# Reading an Antibody Interface on a Bacterial HPt Domain

Target, HPt domain-containing protein from bacteria: MDFKHLANELGVGEDIFIELVDSWINSTGEDIVTLESVRDASDINKAVDYAHKIKGASFQLGFNEIAEVAKSVEIRARSGSIEGLAAALGELRTKRVEIMEFRKNFPTHA

Starting antibody, variable domains of the heavy chain (HC) and light chain (LC): VH: QVQLVQSGAEVKKPGASVKVSCRASGYNIADYATHWVRQAPGQGLEWMGWSLAKFGLFNYTQKFQGRVTLTTDTSINTAYMELSRLRPDDTAVYYCARGEGFFGPGPELHPWGQGTLVTVSS VL: QSVLTQPPSASGSPGQSVTISCTGTSNGIVKLDYVSWYQHHPGKAPKLMIYEVSYRQSGVPDRFSGSKSGNTASLTVSGLQAEDEADYYCNSLLNRKYWVFGGGTKLTVL

In silico complex, binder last:
Amino acid sequence: MDFKHLANELGVGEDIFIELVDSWINSTGEDIVTLESVRDASDINKAVDYAHKIKGASFQLGFNEIAEVAKSVEIRARSGSIEGLAAALGELRTKRVEIMEFRKNFPTHA
Amino acid sequence: QVQLVQSGAEVKKPGASVKVSCRASGYNIADYATHWVRQAPGQGLEWMGWSLAKFGLFNYTQKFQGRVTLTTDTSINTAYMELSRLRPDDTAVYYCARGEGFFGPGPELHPWGQGTLVTVSS
Amino acid sequence: QSVLTQPPSASGSPGQSVTISCTGTSNGIVKLDYVSWYQHHPGKAPKLMIYEVSYRQSGVPDRFSGSKSGNTASLTVSGLQAEDEADYYCNSLLNRKYWVFGGGTKLTVL
């Protein structure tokens, strides 16, 4: 994970990029909690919507592995299945923690 | 419920400027990118740029560098596109559209404003 | 000129199917996984029909479908109706920074 490279690809300064990362960490944490509330296929639209949201935010910041996990949830949910959602949420939690560790160790200007 | 409403048609002379407004309702405009797309008569859709007020970010194609200014007044939930040094070939319908925020859906543009016809004639 | 190439026109009779292509450059600079399709009737705003290749926007009839293969995304309109006569644009991201539209396809219902 190289936040300096990702900031450059997005065309923003590193200070702005780490603000975006902090916002992603908070928003994705909330979205994971929401996805944990999905119990069965009767909540399938919630699974679609929130997986789509995590995927889009992750893609924008260049977190491609995270975006792919969210994409797999979205695809299955659009076909009517929440099979594998709990495993995907576990993976998303783990990757979010990894991002938090990279963020914590990233030098700041202030 | 989510809606973008644009200012009315404008007629301008070459060399003037135009400022098109785009008012959002049903969401906070600061949280999402606002895109600007134009269509000249007989032509396709041409992406001009976007602004994201929450982070003070802007982007636009090099074609419009130095001529386009994208601003947002968050107190009235309104984005603006100003195009300066107008030429007759800037005659087009100008659309605003909501893009993704950095915490929203993918890169699709939805909804769109109704469009603003800008006519540049001598 | 555009990095997304569409045929300038397509046609079909009522009840038939038509497919409109959107081809990226071979260098992969445009990710077709994020292709959206817009319908544009004269005098109206463009309307999002399909996003991320194959997902229909809310309110879009299921006779509109999207797919991709290799370096080409496709919009298929089945069961053609008179109201489907419009311009159709594909759109995607260039380097996560720029939005690009194809040149547009005028669909005529005969």

HPt domains relay phosphate groups in bacterial signalling. The site was mostly helical and mixed greasy residues (L20, F59) with charged ones (E9, K55, K71, R78). Binder residues carry the label HC or LC, numbered straight along each chain; unlabelled residues belong to the target.

At the start, HC F55, L57, F102 and F103 covered the L20 side, while LC D33, E52 and R96 formed salt bridges with K71, K55 and E9. Every structure here was modelled, and every effect is a prediction model's judgement of the interface, not a laboratory measurement.

Each round tested one or more swaps on the parent sequence, meaning the best design so far.

## Round 1: LC positions 34 and 55

Two light-chain swaps were made: Y to L at position 34 (CDR-L1) and Y to R at position 55 (CDR-L2). Y34 had rested on F59, and Y55 on R78. Predicted binding was reduced, so the parent sequence stayed. Neither new side chain could be placed reliably. An arginine facing R78 probably suffered from like charge, though the pair cannot be separated.

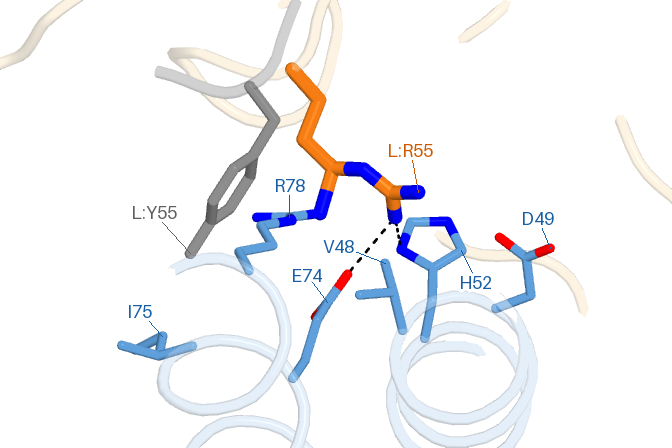
LC Y55R near target residues H52, E74 and R78, with the old side chain in gray, the new one in orange and the target in blue. These views use one predicted model apiece and draw its polar contacts as dashes; the text follows the consensus of the predictions, so the two can differ.

## Round 2: HC positions 105 and 107

Two swaps fell in CDR-H3: P to G at position 105 and P to F at position 107. P105 had sat against H52; P107 had touched nothing lasting. Predicted binding was greatly improved, and the double swap became the parent sequence. F107 now lay across G56, F59 and Q60, while G105 was only loosely near H52, K53 and G56. The new aromatic surface is a likely contributor, but the two swaps were never separated.

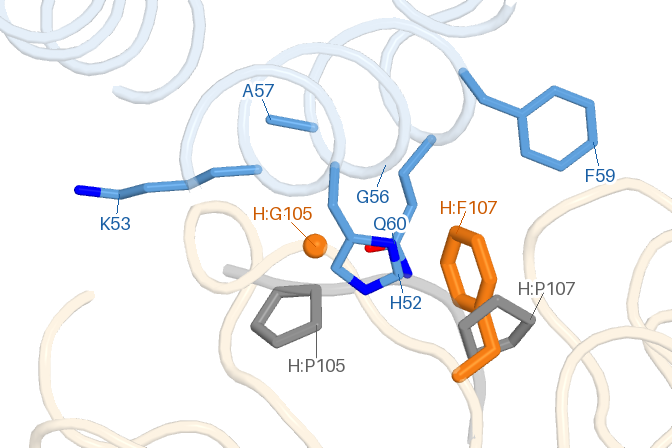
HC P105G and P107F near target residues H52, G56, F59 and Q60.

## Round 3: HC position 106

Between those two positions, G was swapped to E at position 106. The glycine had been only loosely near H52. Predicted binding was reduced, and the parent sequence stayed. E106 came no closer to H52. Elsewhere, HC F55 lost S23 and LC K97 lost its bond to the backbone of E9, while HC F103 gained L20. These mixed shifts do not clearly explain the result; perhaps a bulky, charged side chain suited this spot less than glycine.

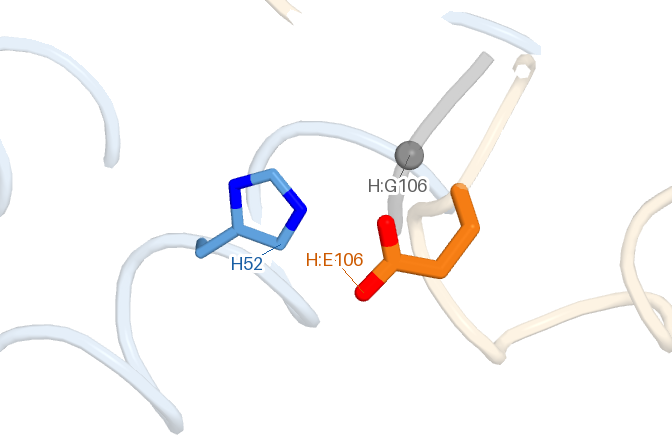
HC G106E near target residue H52.

## Round 4: LC positions 34 and 96

The swaps were Y to F at position 34 and R to I at position 96 (CDR-L3). Y34 lay on F59. R96 formed a salt bridge with E9, hydrogen-bonded to the backbone of Q60 and rested on F59, Q60 and G62. Predicted binding was reduced, and the parent sequence stayed. F34 kept its place on F59, but I96 kept only F59. Isoleucine has no charge to offer E9, a plausible cause, although the swaps came together.

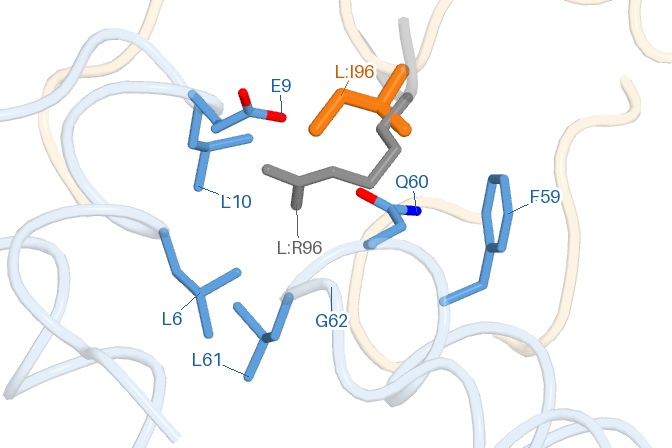
LC R96I near target residues E9, F59, Q60 and G62.

## Round 5: LC position 96

This time R was swapped to T at position 96 alone, removing the same arginine contacts with E9, F59, Q60 and G62. Predicted binding was reduced, and the parent sequence stayed. T96 touched only F59. With no other swap present, the drop belongs to this position; threonine is shorter and uncharged, so it probably could not replace the arginine's polar contacts.

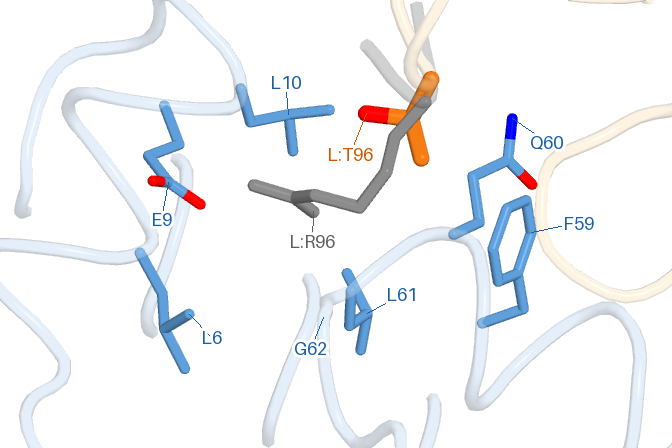
LC R96T near target residues E9, F59, Q60 and G62.

## Round 6: HC position 57

In CDR-H2, L was swapped to I at position 57. The leucine had sat against I16 and L20. Predicted binding was improved, and I57 entered the parent sequence. It rested on V12 and I16 instead, while HC N59 gained a side-chain hydrogen bond to the backbone of L10. Both residues are greasy and equal in size, so the gain may reflect the different branching of isoleucine.

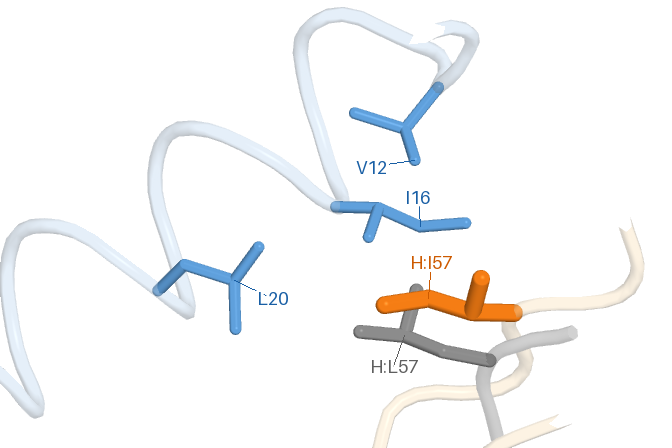
HC L57I near target residues V12, I16 and L20.

## Round 7: HC position 102 and LC position 96

F was swapped to L at HC position 102 (CDR-H3), and R to K at LC position 96. F102 had covered L10, L20, Q60 and L61; R96 held its salt bridge with E9 and also reached the backbones of L6 and Q60. Predicted binding was reduced, and the parent sequence stayed. L102 kept only L20 and Q60. K96 kept F59, and its own backbone bonded to Q60, but the salt bridge was gone. Positive charge alone was apparently not enough at position 96, though L102 may share the blame.

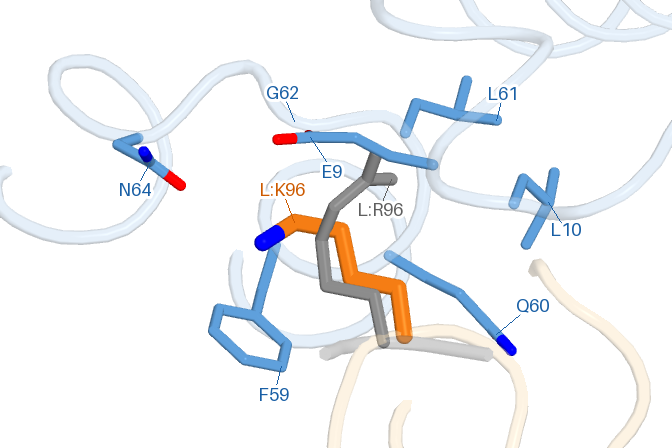
LC R96K near target residues E9, F59, Q60 and G62.

## Round 8: HC positions 102, 103 and 104, LC position 34

Four swaps were combined: F to I at HC 102, F to R at HC 103, G to R at HC 104, and Y to F at LC 34. F102 covered L10, L20, Q60 and L61; F103 lay among S23, W24, S27 and A57; G104 was loosely near H52 and K53; Y34 rested on F59. Predicted binding was greatly reduced, and the parent sequence stayed. I102 and F34 kept their contacts, but R103 made only loose ones. R104 ended up near K53, where like charge may have hurt.

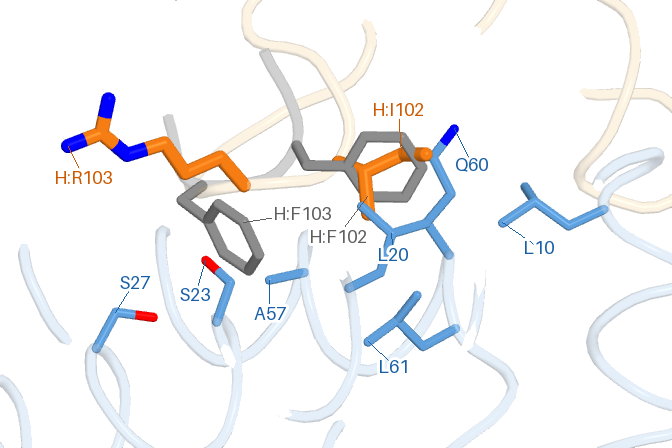
HC F102I and F103R near target residues L10, L20, S23, A57 and L61.

## Round 9: HC positions 57 and 59, LC positions 34 and 55

The swaps were I to L at HC 57, N to R at HC 59, Y to D at LC 34, and Y to F at LC 55. I57 touched V12 and I16, N59 bonded to the backbone of L10, Y34 lay on F59, and Y55 both bonded to and rested on R78. Predicted binding was greatly reduced, and the parent sequence stayed. L57 kept only V12, R59 kept its bond, F55 lost its bond, and D34 touched nothing lasting. Aspartate has no aromatic ring to set against F59, one probable cause among four swaps.

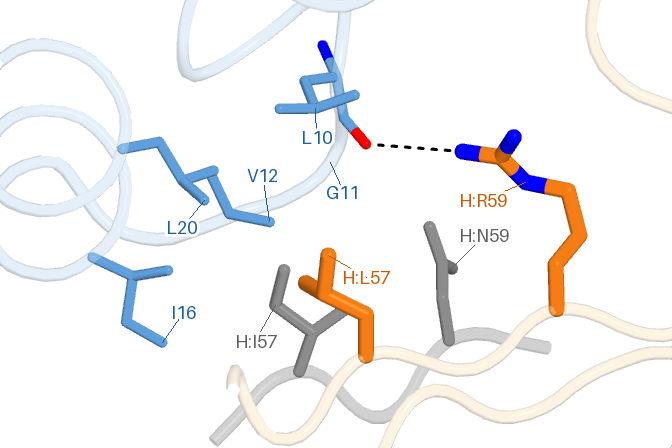
HC I57L and N59R near target residues L10, V12 and I16.

## Round 10: HC position 107 and LC position 52

F was swapped to S at HC 107, and E to S at LC 52 (CDR-L2). F107 covered G56, F59 and Q60. E52 bonded to H52 and formed a salt bridge with K55, despite lying near the like-charged E74. Predicted binding was greatly reduced, and the parent sequence stayed. Neither serine made a lasting contact. Serine is small and uncharged, so it probably could replace neither the ring nor the salt bridge.

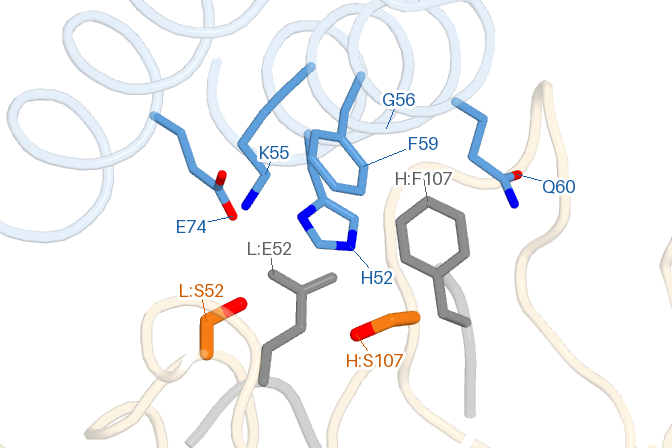
LC E52S and HC F107S near target residues H52, K55, G56, F59 and Q60.

## Round 11: HC position 102, LC positions 57, 95 and 97

Here F became M at HC 102, while in the light chain Q became P at 57, N became G at 95, and K became R at 97. F102 covered L10, L20, Q60 and L61; Q57 touched nothing lasting; N95 was loosely near E9; K97 rested on L10 and G11. Predicted binding was improved, and all four swaps entered the parent sequence. M102 kept L20 and Q60, R97 kept both its contacts, and HC I57 gained L20. With so little gained, the contacts do not explain the result, nor show which swap mattered.

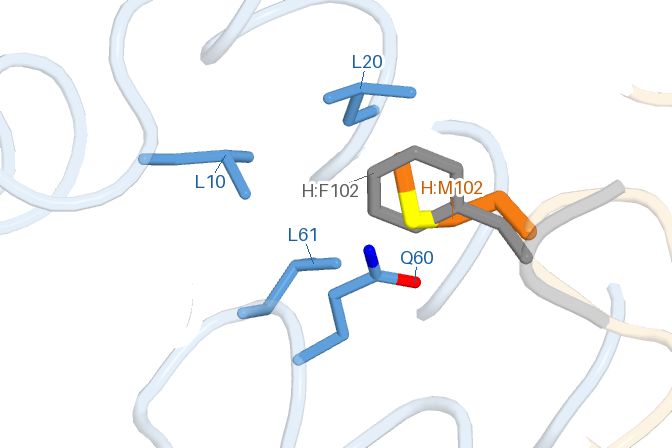
HC F102M near target residues L10, L20, Q60 and L61.

## Round 12: HC positions 55, 103 and 107, LC position 95

The swaps were F to G at HC 55, F to L at HC 103, F to Q at HC 107, and G to Y at LC 95. F55 had covered E19, L20 and S23; F103 had covered L20, S23, W24 and A57; F107 had covered G56, F59 and Q60; G95 was loosely near F59. Predicted binding was greatly reduced, and the parent sequence stayed. G55 lost its packing, L103 kept S23 and W24, Q107 kept F59 and bonded to the backbone of G56, and Y95 found nothing lasting. The loss of three aromatic rings probably mattered, without singling one out.

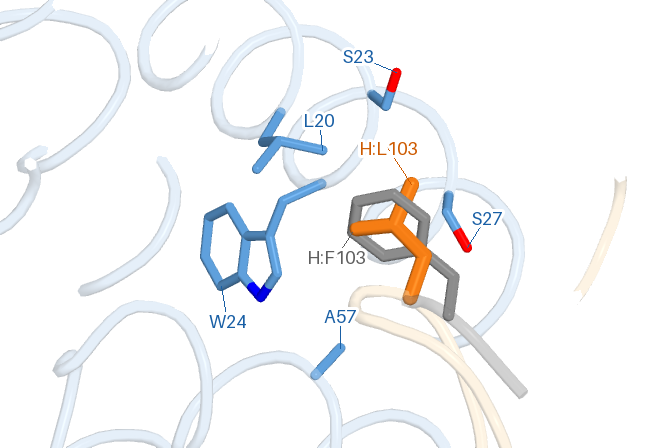
HC F103L near target residues L20, S23, W24 and A57.

## Round 13: LC position 33

In CDR-L1, D was swapped to E at position 33. The aspartate had formed a salt bridge with K71. Predicted binding was unchanged, and the parent sequence stayed. E33 made no lasting contact, although it carried the same charge on a longer side chain. The salt bridge with K71 therefore seems to have counted for little in the prediction.

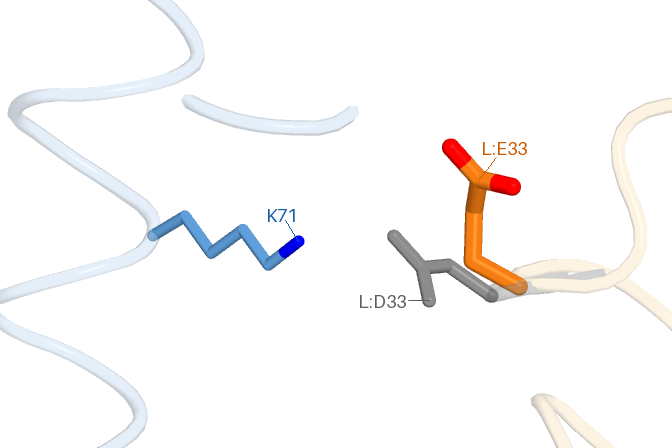
LC D33E near target residue K71.

## Round 14: HC position 103 and LC position 31

F was swapped to E at HC 103, and K to N at LC 31. F103 had covered L20, S23, W24 and A57; K31 had rested on F59. Predicted binding was unchanged, and the parent sequence stayed. E103 gave up the greasy contacts but bonded to S23 and touched S27, while N31 stayed on F59. The new polar contact may have offset the lost packing.

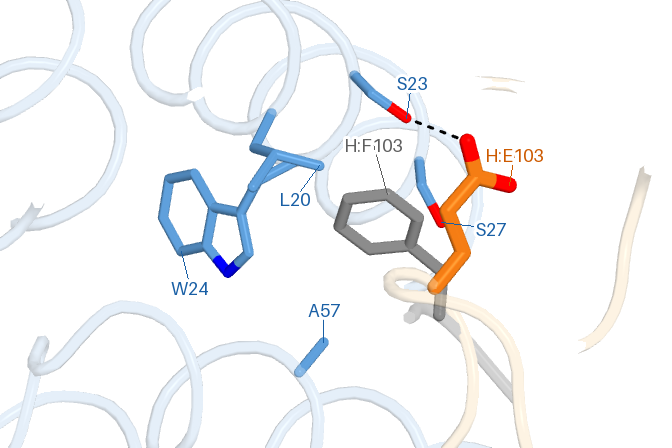
HC F103E near target residues L20, S23, W24, S27 and A57.

## Round 15: HC position 58

In CDR-H2, F was swapped to I at position 58. The phenylalanine had made no lasting contact with the target. Predicted binding was unchanged, and the parent sequence stayed. I58 came only loosely near G11, and the neighbouring HC I57 lost I16. A residue that barely meets the target probably has little to lose.

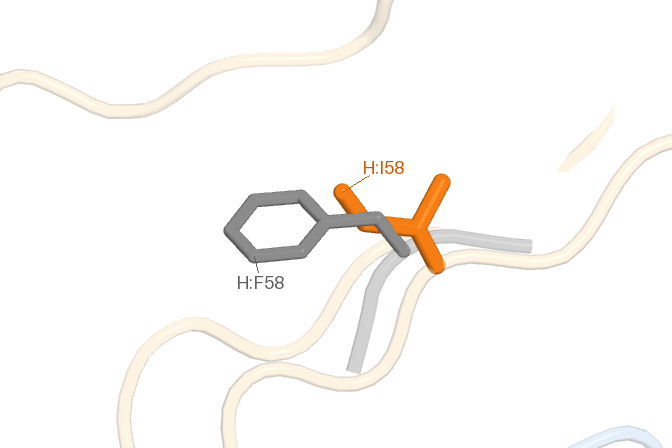
HC F58I, with no target residue close enough to be drawn.

## Round 16: HC position 103 and LC position 96

F was swapped to V at HC 103, and R to Q at LC 96. F103 covered L20, S23, W24 and A57; R96 held its salt bridge with E9, its bonds to the backbones of L6 and Q60, and its packing on F59 and G62. Predicted binding was greatly reduced, and the parent sequence stayed. V103 kept S23 and touched S27; Q96 rested on L10 and bonded to the backbone of F59. Glutamine is neutral, so it could not restore the salt bridge, a likely part of the loss.

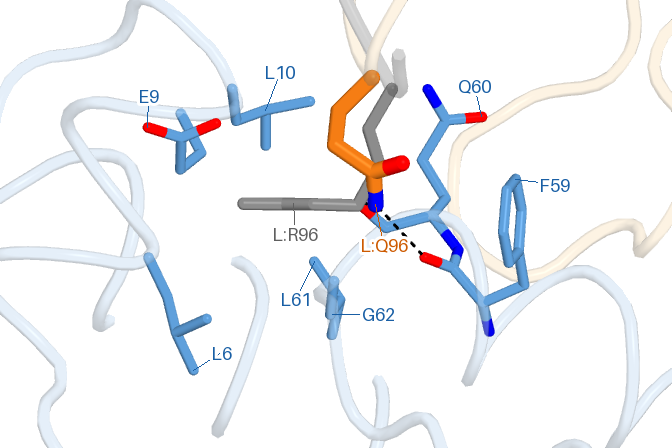
LC R96Q near target residues L6, E9, F59, Q60 and G62.

## The final design

The best design was the parent sequence set in round 11, whose predicted binding was greatly improved over the start. It carried I57, M102, G105 and F107 in HC, and P57, G95 and R97 in LC.

Final design, HC and LC: VH: QVQLVQSGAEVKKPGASVKVSCRASGYNIADYATHWVRQAPGQGLEWMGWSLAKFGIFNYTQKFQGRVTLTTDTSINTAYMELSRLRPDDTAVYYCARGEGMFGGGFELHPWGQGTLVTVSS VL: QSVLTQPPSASGSPGQSVTISCTGTSNGIVKLDYVSWYQHHPGKAPKLMIYEVSYRPSGVPDRFSGSKSGNTASLTVSGLQAEDEADYYCNSLLGRRYWVFGGGTKLTVL

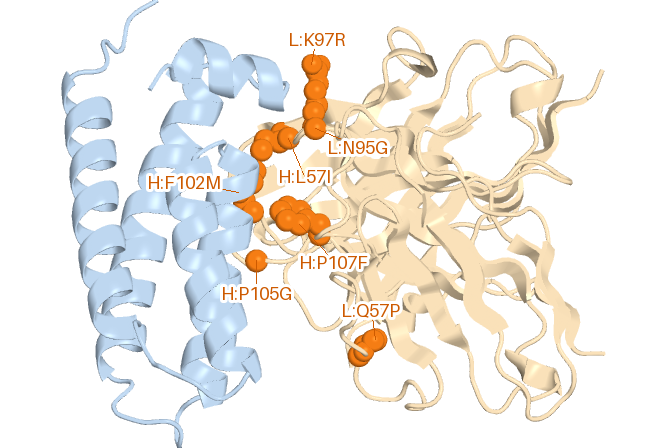
The whole final complex, target in pale blue and binder in pale orange, with side chains that differ from the start shown as orange spheres.

## What this target wants from a binder

The predictions most clearly favored arginine at LC 96, beside E9, F59 and Q60. Threonine alone reduced predicted binding, and isoleucine, lysine and glutamine each appeared in weaker combinations. Both charge and reach seemed to matter.

At HC 107, a large aromatic residue suited the G56, F59 and Q60 surface. It arrived with G105, and both serine and glutamine there belonged to much weaker combinations, so the support is strong but shared. HC 57 favored isoleucine over leucine against V12 and I16, the clearest single-swap gain.

Other lessons are looser. HC 102 accepted methionine in an improved combination, while leucine and isoleucine appeared in weaker ones. HC 103 tolerated glutamate alongside a second swap, so phenylalanine was not strictly required, yet arginine, leucine and valine all sat in much weaker combinations. An aromatic residue at LC 34 and glutamate at LC 52 remain sensible choices, facing F59 and K55, though neither was tested alone.

The predictions advise against glutamate at HC 106 and give reason for caution about adding positive charge near K53 or R78. LC 33 and HC 58 looked more forgiving, each accepting its one tested swap without predicted cost.